Client: The target is ribosomal protein S18 acetylase RimI from Cytophagales. Its site mixes aromatic rings with charges of both signs, so a binder has to cover greasy surface without stranding polar groups away from water.

The target sequence is MTDPGPEIVAYTPEFADALRQIYLEGRRHAFAWMPADAYQAGDFDNAVKGEEILVALHDRVAVGFVSWWAPDNFIHCLFVDPAFHGAGVGTRLLNACLDRIGRPARLKCVIANQAAIRFYLRQKWTVVSQGSCDEGAYSLMLLR

The starting design, a 72-residue minibinder, is SSIERHERLDALVPETLPEVVAEIEAEKGITISDDDKSVMKRKAENWVHITGTDDKEEIRKALYQIYDHMNE

Computed backbone of the complex, before any changes:
């Protein structure tokens, strides 16, 4: 019998502390070459300002989230607790977001984060251009 | 040329953002925080990268819309 997967819910401030930690640890894990003090828990609040957020719950505990800037259908954050990697949480969050915003949708993915690049390519996202940010070169990716 | 267009695009948001911030602050009688300026900058940079625009007036309009949406 398969696990039905996480419950996806709308963000409320009760999740703020959990998401601050998921964001902090997620960025440290994904961008391990960055200085140890590059990231702070409060970065989450600035990162999601004006964005919509969905939260994945496992046994009522937040284990991941997706955020997007609705005016541009731009997915900004997609982070999953490493203990839940490979359990379909990221795919479920991404699909829930896409069901809300439709297509086309766009995101940036740092090229050095090859696991994330492969995840998006498997989900039929394509690279349409490149740029650079503090974490390095990124691909702008598009889902038609 | 594509080299000149690329250099122009790299400069457009940093060039335009302070002007728009000053206009909003003067019009509304407020001070926009450094955190909010940072959010505006990132959203506008994403928008320019998505659209490929080199039109400063389009970027100004986008910055106003970004500010408004942040504060909805």
């Amino acid at each position: 019998m398969t696990d039905p997967g996480p419950e996806i819910v709308a963000y409320t401030p009760e999740f703020a502390d959990a998401l601050r930690q998921i964001y902090l640890e997620g960025r440290r894990h994904a961008f391990a070459w960055m200085p140890a003090d590059a990231y702070q828990a409060g970065d989450f609040d600035n990162a999601v300002k004006g964005e919509e957020i969905l939260v994945a719950l496992h046994d009522r505990v937040a284990v991941g989230f997706v955020s997007w800037w609705a005016p541009d259908n731009f997915i900004h954050c997609l982070f999953v607790d490493p203990a839940f990697h490979g359990a379909g949480v990221g795919t479920r969050l991404l699909n829930a977001c896409l069901d809300r915003i439709g297509r086309p949708a766009r995101l940036k993915c740092v090229i050095a984060n090859q696991a994330a690049i492969r995840f998006y390519l498997r989900q039929k996202w394509t690279v349409v251009s490149q740029g650079s940010c503090d974490e390095g070169a990124y691909s702008l990716m598009l889902l038609r | 040329s594509s080299i000149e267009r690329h250099e122009r695009l790299d400069a457009l948001v940093p060039e335009t953002l302070p002007e728009v911030v000053a206009e909003i602050e003067a019009e509304k009688g407020i001070t926009i925080s450094d955190d909010d300026k940072s959010v505006m900058k990132r959203k506008a940079e994403n928008w320019v990268h998505i659209t490929g625009t080199d039109d400063k007036e389009e970027i100004r309009k986008a910055l106003y819309q970004i500010y408004d949406h942040m504060n909805e």

Consultant: All structures and binding effects here are computed; none is measured. At the start, the binder's second helix makes salt bridges from Asp36 to target Lys49 and from Lys43 to target Glu51, while its third helix gathers around target Trp69. Each mutant is compared with the reference, the best design so far, and substitutions always refer to the binder.

Client: Does Asp35Thr/Lys43Phe gain or lose affinity?

Consultant: It loses a great deal of predicted affinity, and no reliable complex emerges. In the reference, binder Asp35 only grazes target Asn46, whereas binder Lys43 lies against target Trp69 and pairs with Glu51. A phenyl ring cannot balance that carboxylate, which is the likelier problem, though the two substitutions aren't separated.

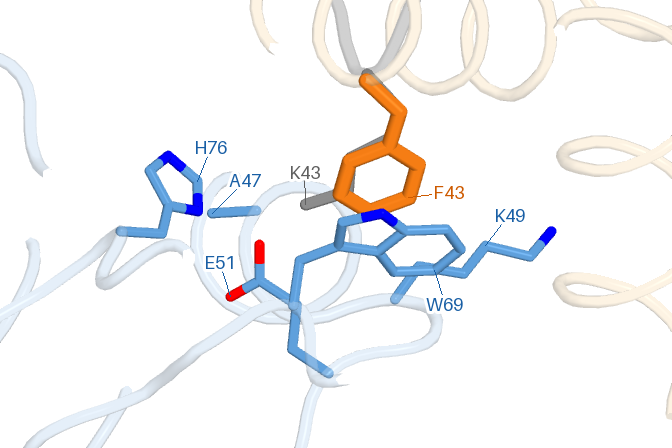
Lys43Phe, with the old side chain gray, the new one orange, and target residues including Glu51 and Trp69 blue. Dashes in these pictures mark polar contacts in a single prediction; the text follows the consensus of the predictions, so the two can differ.

Client: What happens to binding with Arg42Gln/Asn46Tyr?

Consultant: It is predicted to weaken. Both sit in the second helix, where position 42 makes only glancing contact before and after. Tyr46 keeps the asparagine's contact with target Phe74 and hydrogen bond to Lys108, and also leans on that lysine. These contacts don't explain the decline.

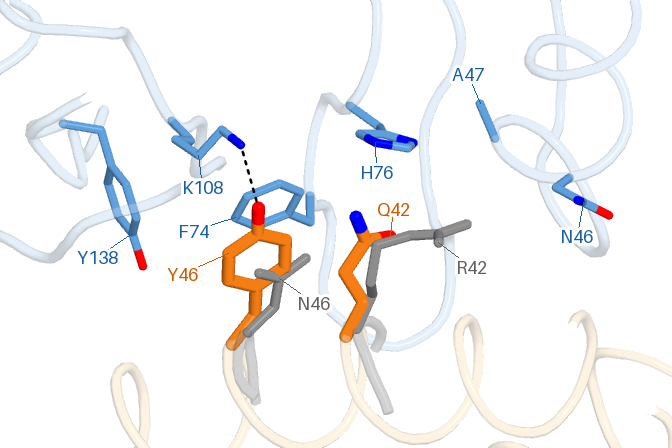
Asn46Tyr and Arg42Gln with target Phe74, His76 and Lys108.

Client: Would one expect Ser38His/Ile66Leu to bind less well than the reference?

Consultant: Yes, weaker binding is predicted. Position 38 has no lasting target contact either way, and Leu66, in the third helix, still meets target Trp69. Binder Arg42 gains a salt bridge to target Glu51, while binder His69 loses its hydrogen bond to the backbone of target Gly50. Leucine's different branching may suit the indole ring less well.

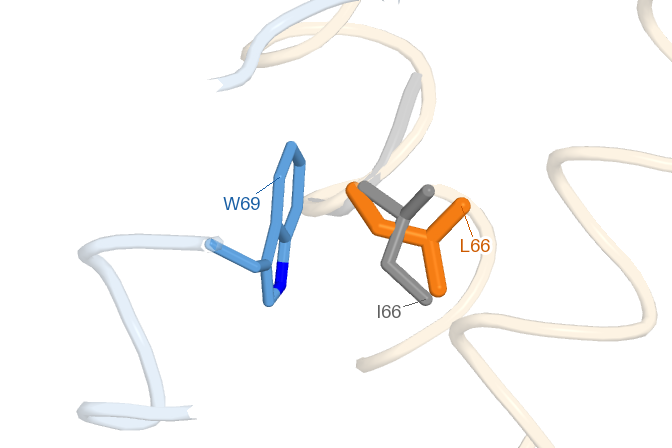
Ile66Leu beside target Trp69.

Client: Is Ile66Arg better, worse or the same?

Consultant: About the same, as modelled. Arginine stays against target Trp69 and adds a salt bridge to Asp72. Binder Arg42 engages target Glu51 and the Asn46 backbone, and binder Lys43 bonds to the backbone of target Lys49, but binder His69 loses its hydrogen bond. The cost of stripping water from the new polar pairs may cancel their benefit.

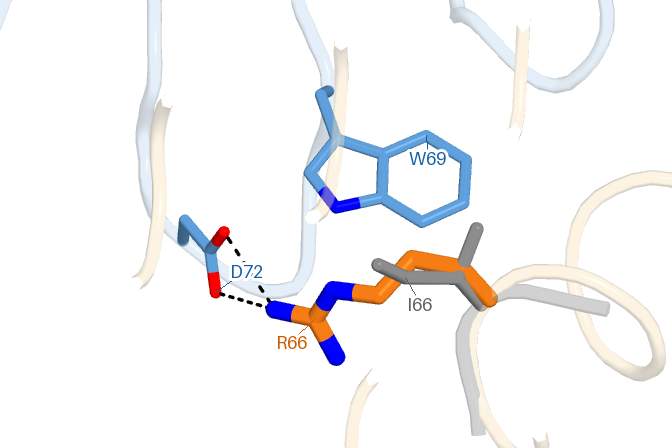
Ile66Arg with target Trp69 and Asp72.

Client: Is Ile66Met an upgrade?

Consultant: No, it's a predicted downgrade. Methionine still touches target Trp69. Binder His6 and Arg42 gain hydrogen bonds to the target backbone at Gln130 and Asn46 respectively, while binder His69 loses its own. Perhaps a flexible chain with no salt bridge to offer is a poor exchange for compact isoleucine.

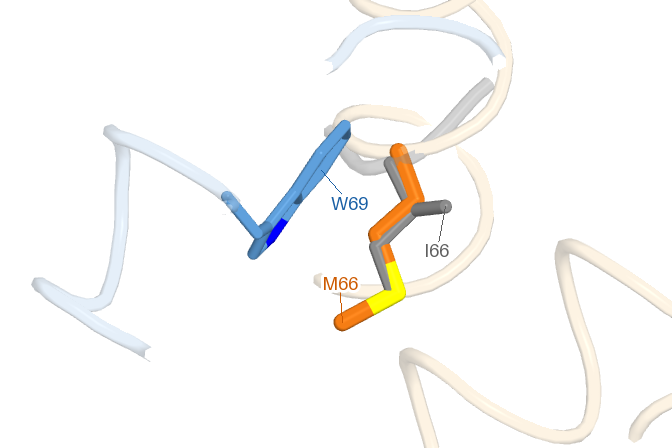
Ile66Met beside target Trp69.

Client: Does Thr16Val/Ala44Gly lose or gain affinity?

Consultant: It gains predicted affinity and becomes the reference. Neither position, in the first and second helices respectively, holds a target contact before or after, so the effect looks indirect, possibly a shift in how the helices settle. Binder His6 now rests on target Gln130 and bonds to its backbone, and binder Arg42 pairs with target Glu51. The bond from binder His69 to target Gly50 disappears here too, so its loss alone can't account for the earlier setbacks.

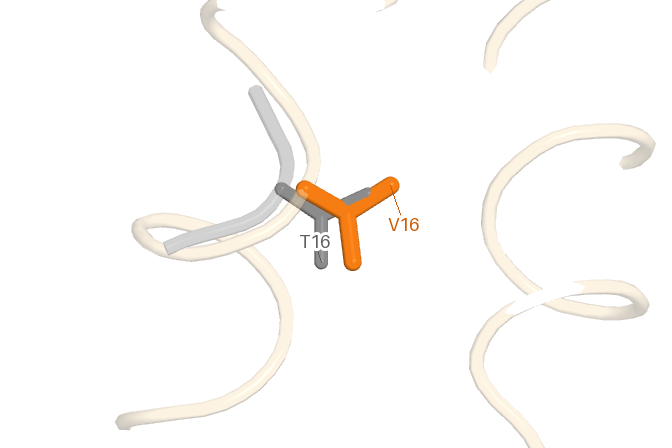
Thr16Val, with no target residue near enough to draw.

Client: What happens if we go with Val39Ile/Ile66Gln?

Consultant: Predicted binding gets far weaker, with no dependable bound arrangement. In the reference, binder Val39 fits against target Asn46 and Lys49, and binder Ile66 against target Trp69. Extra bulk may crowd the first spot, or a polar amide may cover the indole poorly; either could be responsible.

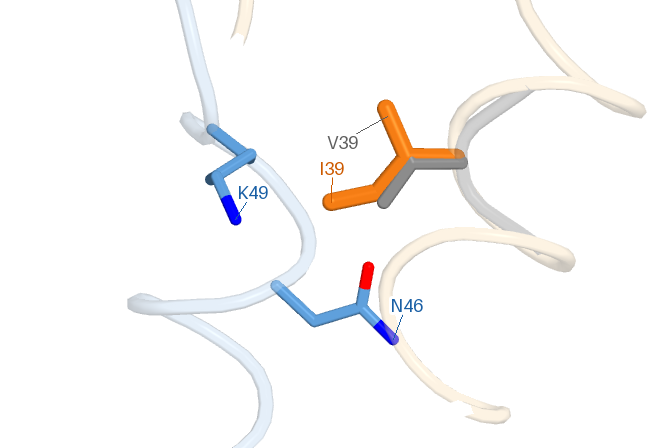
Val39Ile laid onto the earlier design's pose, with target Asn46 and Lys49.

Client: Would you expect Ile3Phe/Glu45Arg to bind less well?

Consultant: No, better binding is expected, and both substitutions carry forward. In the first helix, Ile3 has no stable contact, but Phe3 reaches target Gly131 and Ala137. Such small residues plausibly leave room for a flat ring to lie close to the strands. Position 45 stays off the target, although its charge reversal could still contribute.

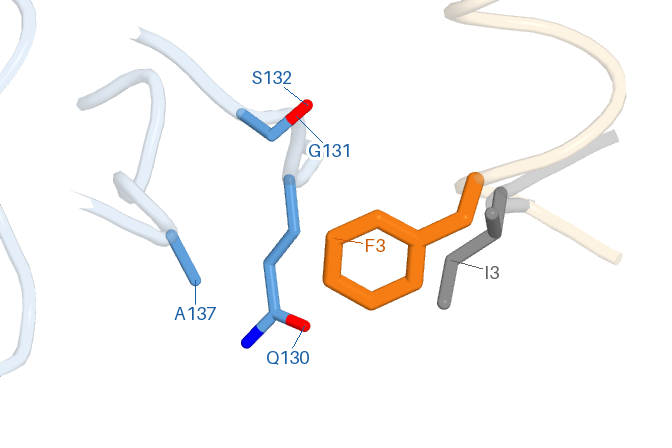
Ile3Phe with target Gln130, Gly131, Ser132 and Ala137.

Client: Is His69Gln better, worse or the same as this reference?

Consultant: Much the same in the predictions. Glutamine lies against target Trp69 and Pro71 just as histidine does, suggesting that this third-helix position doesn't require a ring.

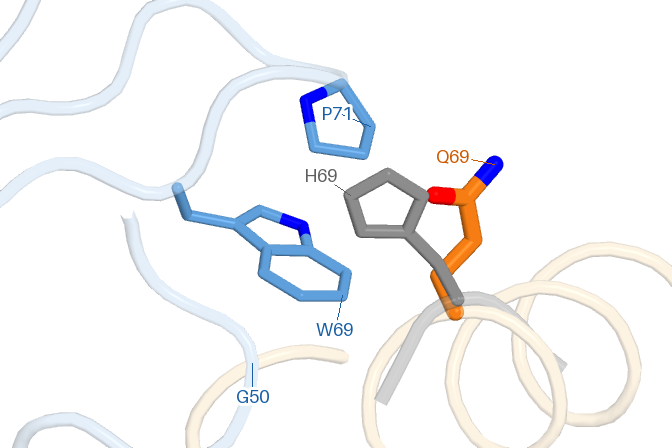
His69Gln with target Gly50, Trp69 and Pro71.

Client: Is His6Tyr/Asn46Met an upgrade?

Consultant: No, it's computed to be a sideways move. Tyr6 stays on target Gly131 but trades histidine's hydrogen bond and packing with Tyr138 for a bond to the Ser132 backbone. Met46 gives up the hydrogen bond to target Lys108 and instead spreads across Phe74, Lys108 and Tyr138. Binder Phe3 and His49 gain strand contacts, while binder Arg42, Lys43 and Ile50 shed contacts elsewhere. The exchanges appear to cancel.

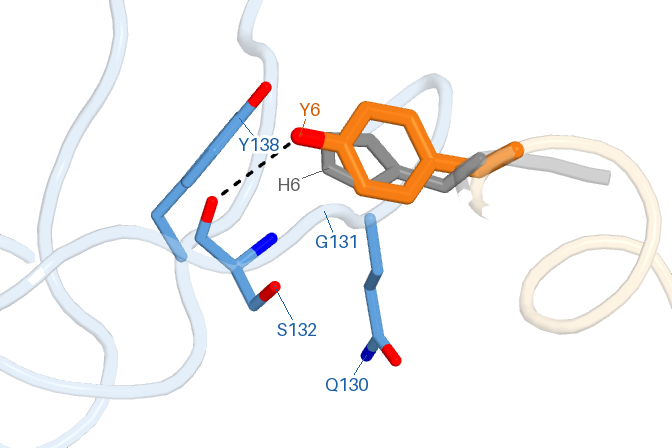
His6Tyr with target Gly131, Ser132 and Tyr138.

Client: Does Asn46Val gain or lose affinity?

Consultant: It loses predicted affinity. Valine keeps the contact with target Phe74 but cannot hydrogen-bond to Lys108. Methionine also lacks that bond, yet adds packing; short, branched valine seems to offer nothing in return.

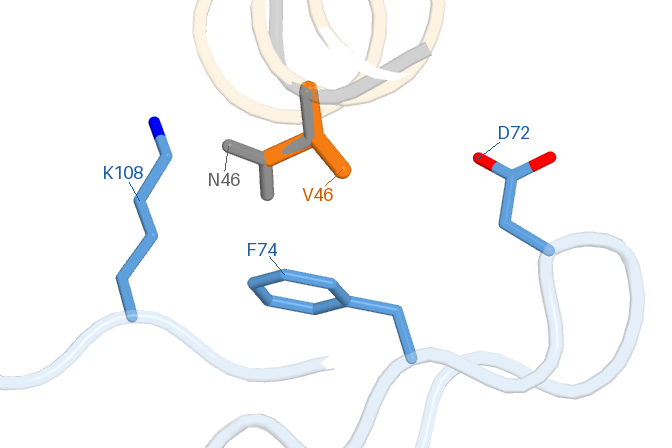
Asn46Val with target Asp72, Phe74 and Lys108.

Client: What does Phe3Ser/His49Glu do to binding?

Consultant: Very little, by prediction, so the reference stands. Serine abandons the ring's contacts with target Gly131 and Ala137. Meanwhile position 49 in the second helix, where histidine only skims the target, gains a salt bridge to target Lys108 plus a hydrogen bond and packing with Tyr138. A useful glutamate may be masking a costly serine, but neither is tested alone.

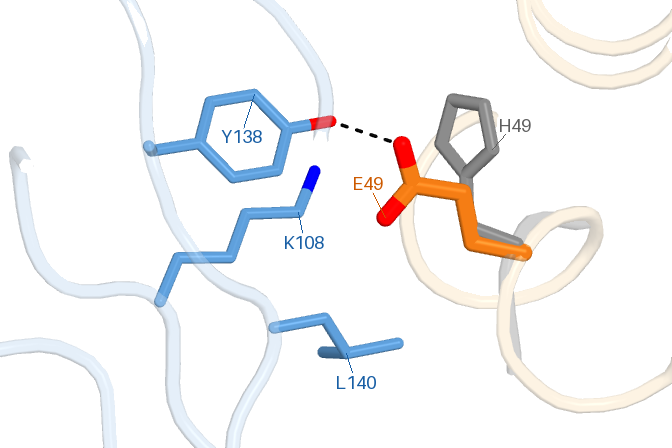
His49Glu with target Lys108, Tyr138 and Leu140.

Client: Is Arg42Met expected to bind less well than the reference?

Consultant: No, better binding is predicted, and this becomes the reference. Arginine bonds to the backbone of target Asn46 and Ala47, pairs with Glu51 and rests on His76. Methionine keeps only the His76 contact. In the first helix, binder Ser2 now touches target Ser129, binder His6 hydrogen-bonds to it, and binder Phe3 bonds backbone to backbone with target Gln130. A neutral chain is probably cheaper to bury here, and may let the binder settle closer to that strand.

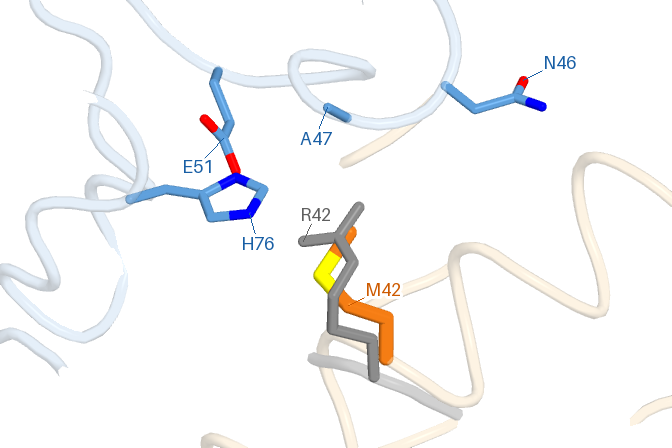
Arg42Met with target Asn46, Ala47, Glu51 and His76.

Client: Is Asp35Phe/Asp36Lys better, worse or the same?

Consultant: Far worse in the predictions, which cannot place the binder with confidence. In the reference, binder Asp35 touches target Asn46 and binder Asp36 pairs with target Lys49. Lysine facing lysine would turn attraction into repulsion, and the bulky ring next door may add to the trouble.

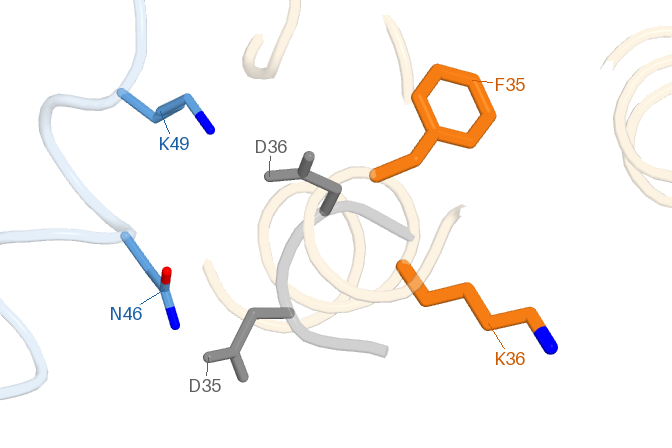
Asp36Lys and Asp35Phe laid onto the earlier design's pose, with target Asn46 and Lys49.

Client: Is His49Leu/His69Ile an upgrade?

Consultant: No, a predicted downgrade. In the current reference, binder His49 hydrogen-bonds to target Lys108 and Tyr138; leucine cannot, and hardly reaches them. Ile69 retains contact with target Trp69 and Pro71, but binder Met70 slips off that tryptophan, and binder Ser2 and His6 lose some packing. The missing hydrogen bonds are a plausible cause, though isoleucine may share the blame.

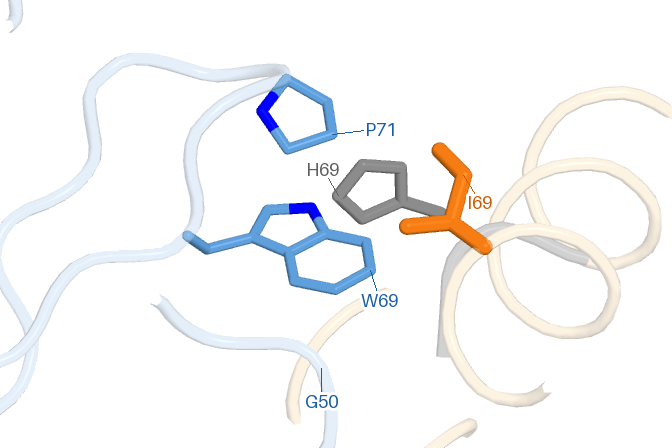
His69Ile with target Gly50, Trp69 and Pro71.

Client: Does Phe3Tyr/Lys43Glu lose or gain affinity?

Consultant: It is predicted to lose heavily, leaving no trustworthy complex. Glutamate puts a negative charge where binder Lys43 pairs with target Glu51 and bonds to the Lys49 backbone, so repulsion is a reasonable inference. The effect of tyrosine's added hydroxyl near target Gly131 can't be separated from it.

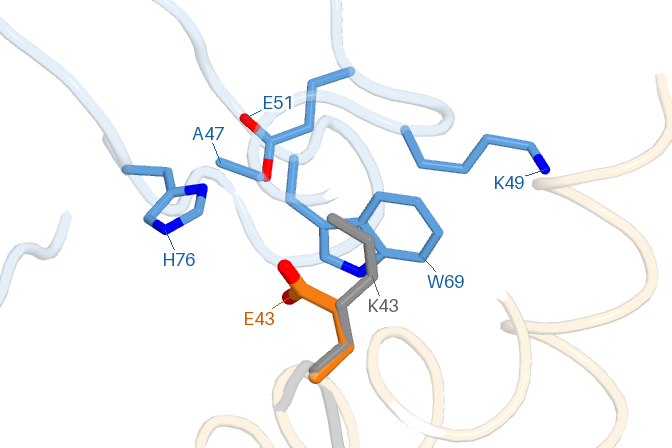
Lys43Glu laid onto the earlier design's pose, with target Lys49, Glu51 and Trp69.

Client: What happens with Phe3Trp/Met70Val?

Consultant: Modelled binding gets much weaker. Tryptophan still covers target Gln130 and Gly131, but loses Ala137 and the backbone pairing with Gln130. Binder Ser2 lets go of that strand, and binder His6 loses its bond to target Ser129. Val70, in the third helix, keeps methionine's partners, target Lys49 and Trp69. The larger ring may pry the first helix away, though shorter valine could also pack less well.

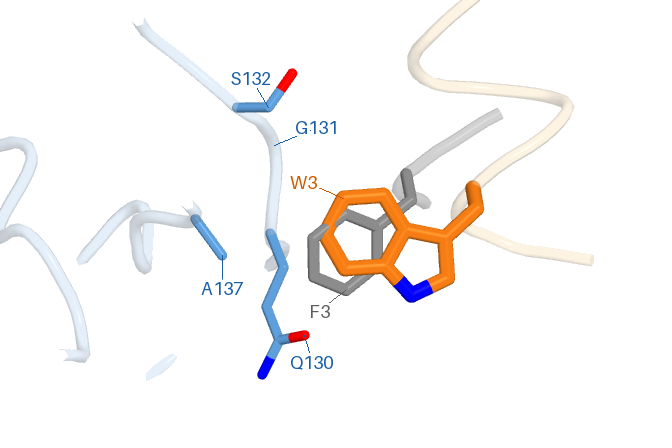
Phe3Trp with target Gln130, Gly131 and Ala137.

Client: Would you expect Phe3Glu/Lys43Arg to bind less well than the reference?

Consultant: Yes, far weaker binding is predicted, and the binder's placement is uncertain. Glutamate puts a charge where the ring covers target Gly131 and Ala137. Arginine preserves the positive charge at 43, but its broad tip may not fit by target Glu51 and Trp69. Either or both could matter.

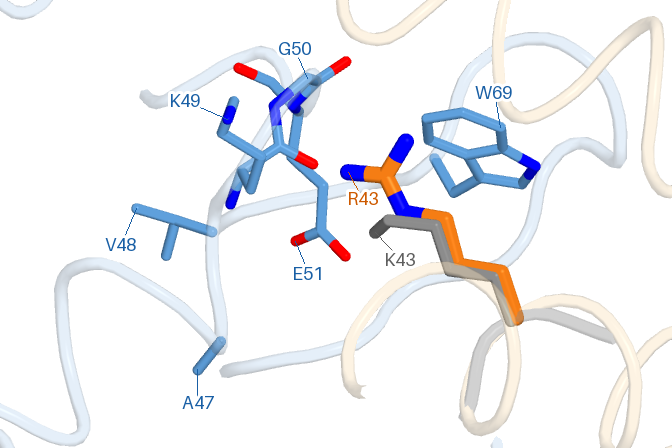
Lys43Arg laid onto the earlier design's pose, with target Lys49, Glu51 and Trp69.

Client: Is Ile66Leu alone better, worse or the same?

Consultant: Worse, in the predictions. Leucine still meets target Trp69, yet binder Ser2, Phe3 and His6 lose the contacts with target Ser129 and Gln130 that come with Arg42Met. Isoleucine's shape may help seat the whole binder, so that even an isomer has distant effects.

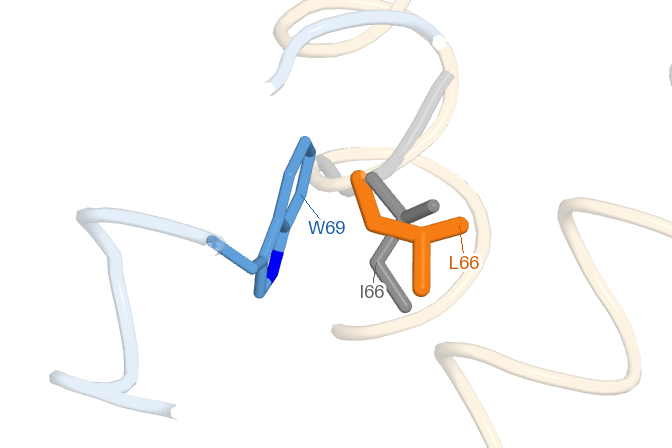
Ile66Leu next to target Trp69.

Client: Which design comes out best overall?

Consultant: The one carrying Ile3Phe/Thr16Val/Arg42Met/Ala44Gly/Glu45Arg. It is predicted to bind far better than the start, with a confidently modelled interface.

Its sequence is SSFERHERLDALVPEVLPEVVAEIEAEKGITISDDDKSVMKMKGRNWVHITGTDDKEEIRKALYQIYDHMNE

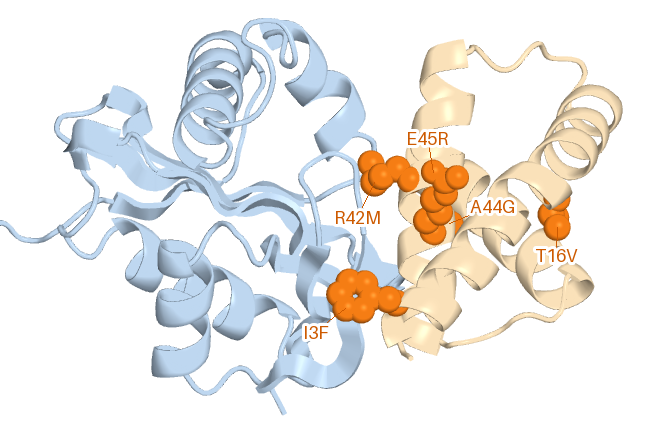
The whole final complex, with the target pale blue, the binder pale orange, and side chains that differ from the start as orange spheres.

Client: So what does this target want from a binder?

Consultant: In the second helix, the predictions favor matched charges: Asp36 facing target Lys49, and Lys43 facing target Glu51. Nearby they favor neutral Met42 on target His76, the only gain traced to a single substitution. Binder Asn46 and His49 supply hydrogen bonds to target Lys108, while binder Val39 and Ile50 provide nonpolar packing, although position 50 is never varied.

In the first helix, they favor a phenylalanine-sized ring at position 3 over target Gly131 and Ala137, with binder His6 bonding to target Ser129 and Tyr138. In the third, binder Ile66, Met70 and either histidine or glutamine at 69 surround target Trp69.

The predictions argue against leucine or methionine at binder position 66 and valine at 46. On the evidence of paired substitutions only, they also discourage reversing the charge at 36, replacing Lys43, and putting tryptophan or glutamate at 3. Extra salt bridges don't reliably help, so judge each side chain by how the whole interface settles around it.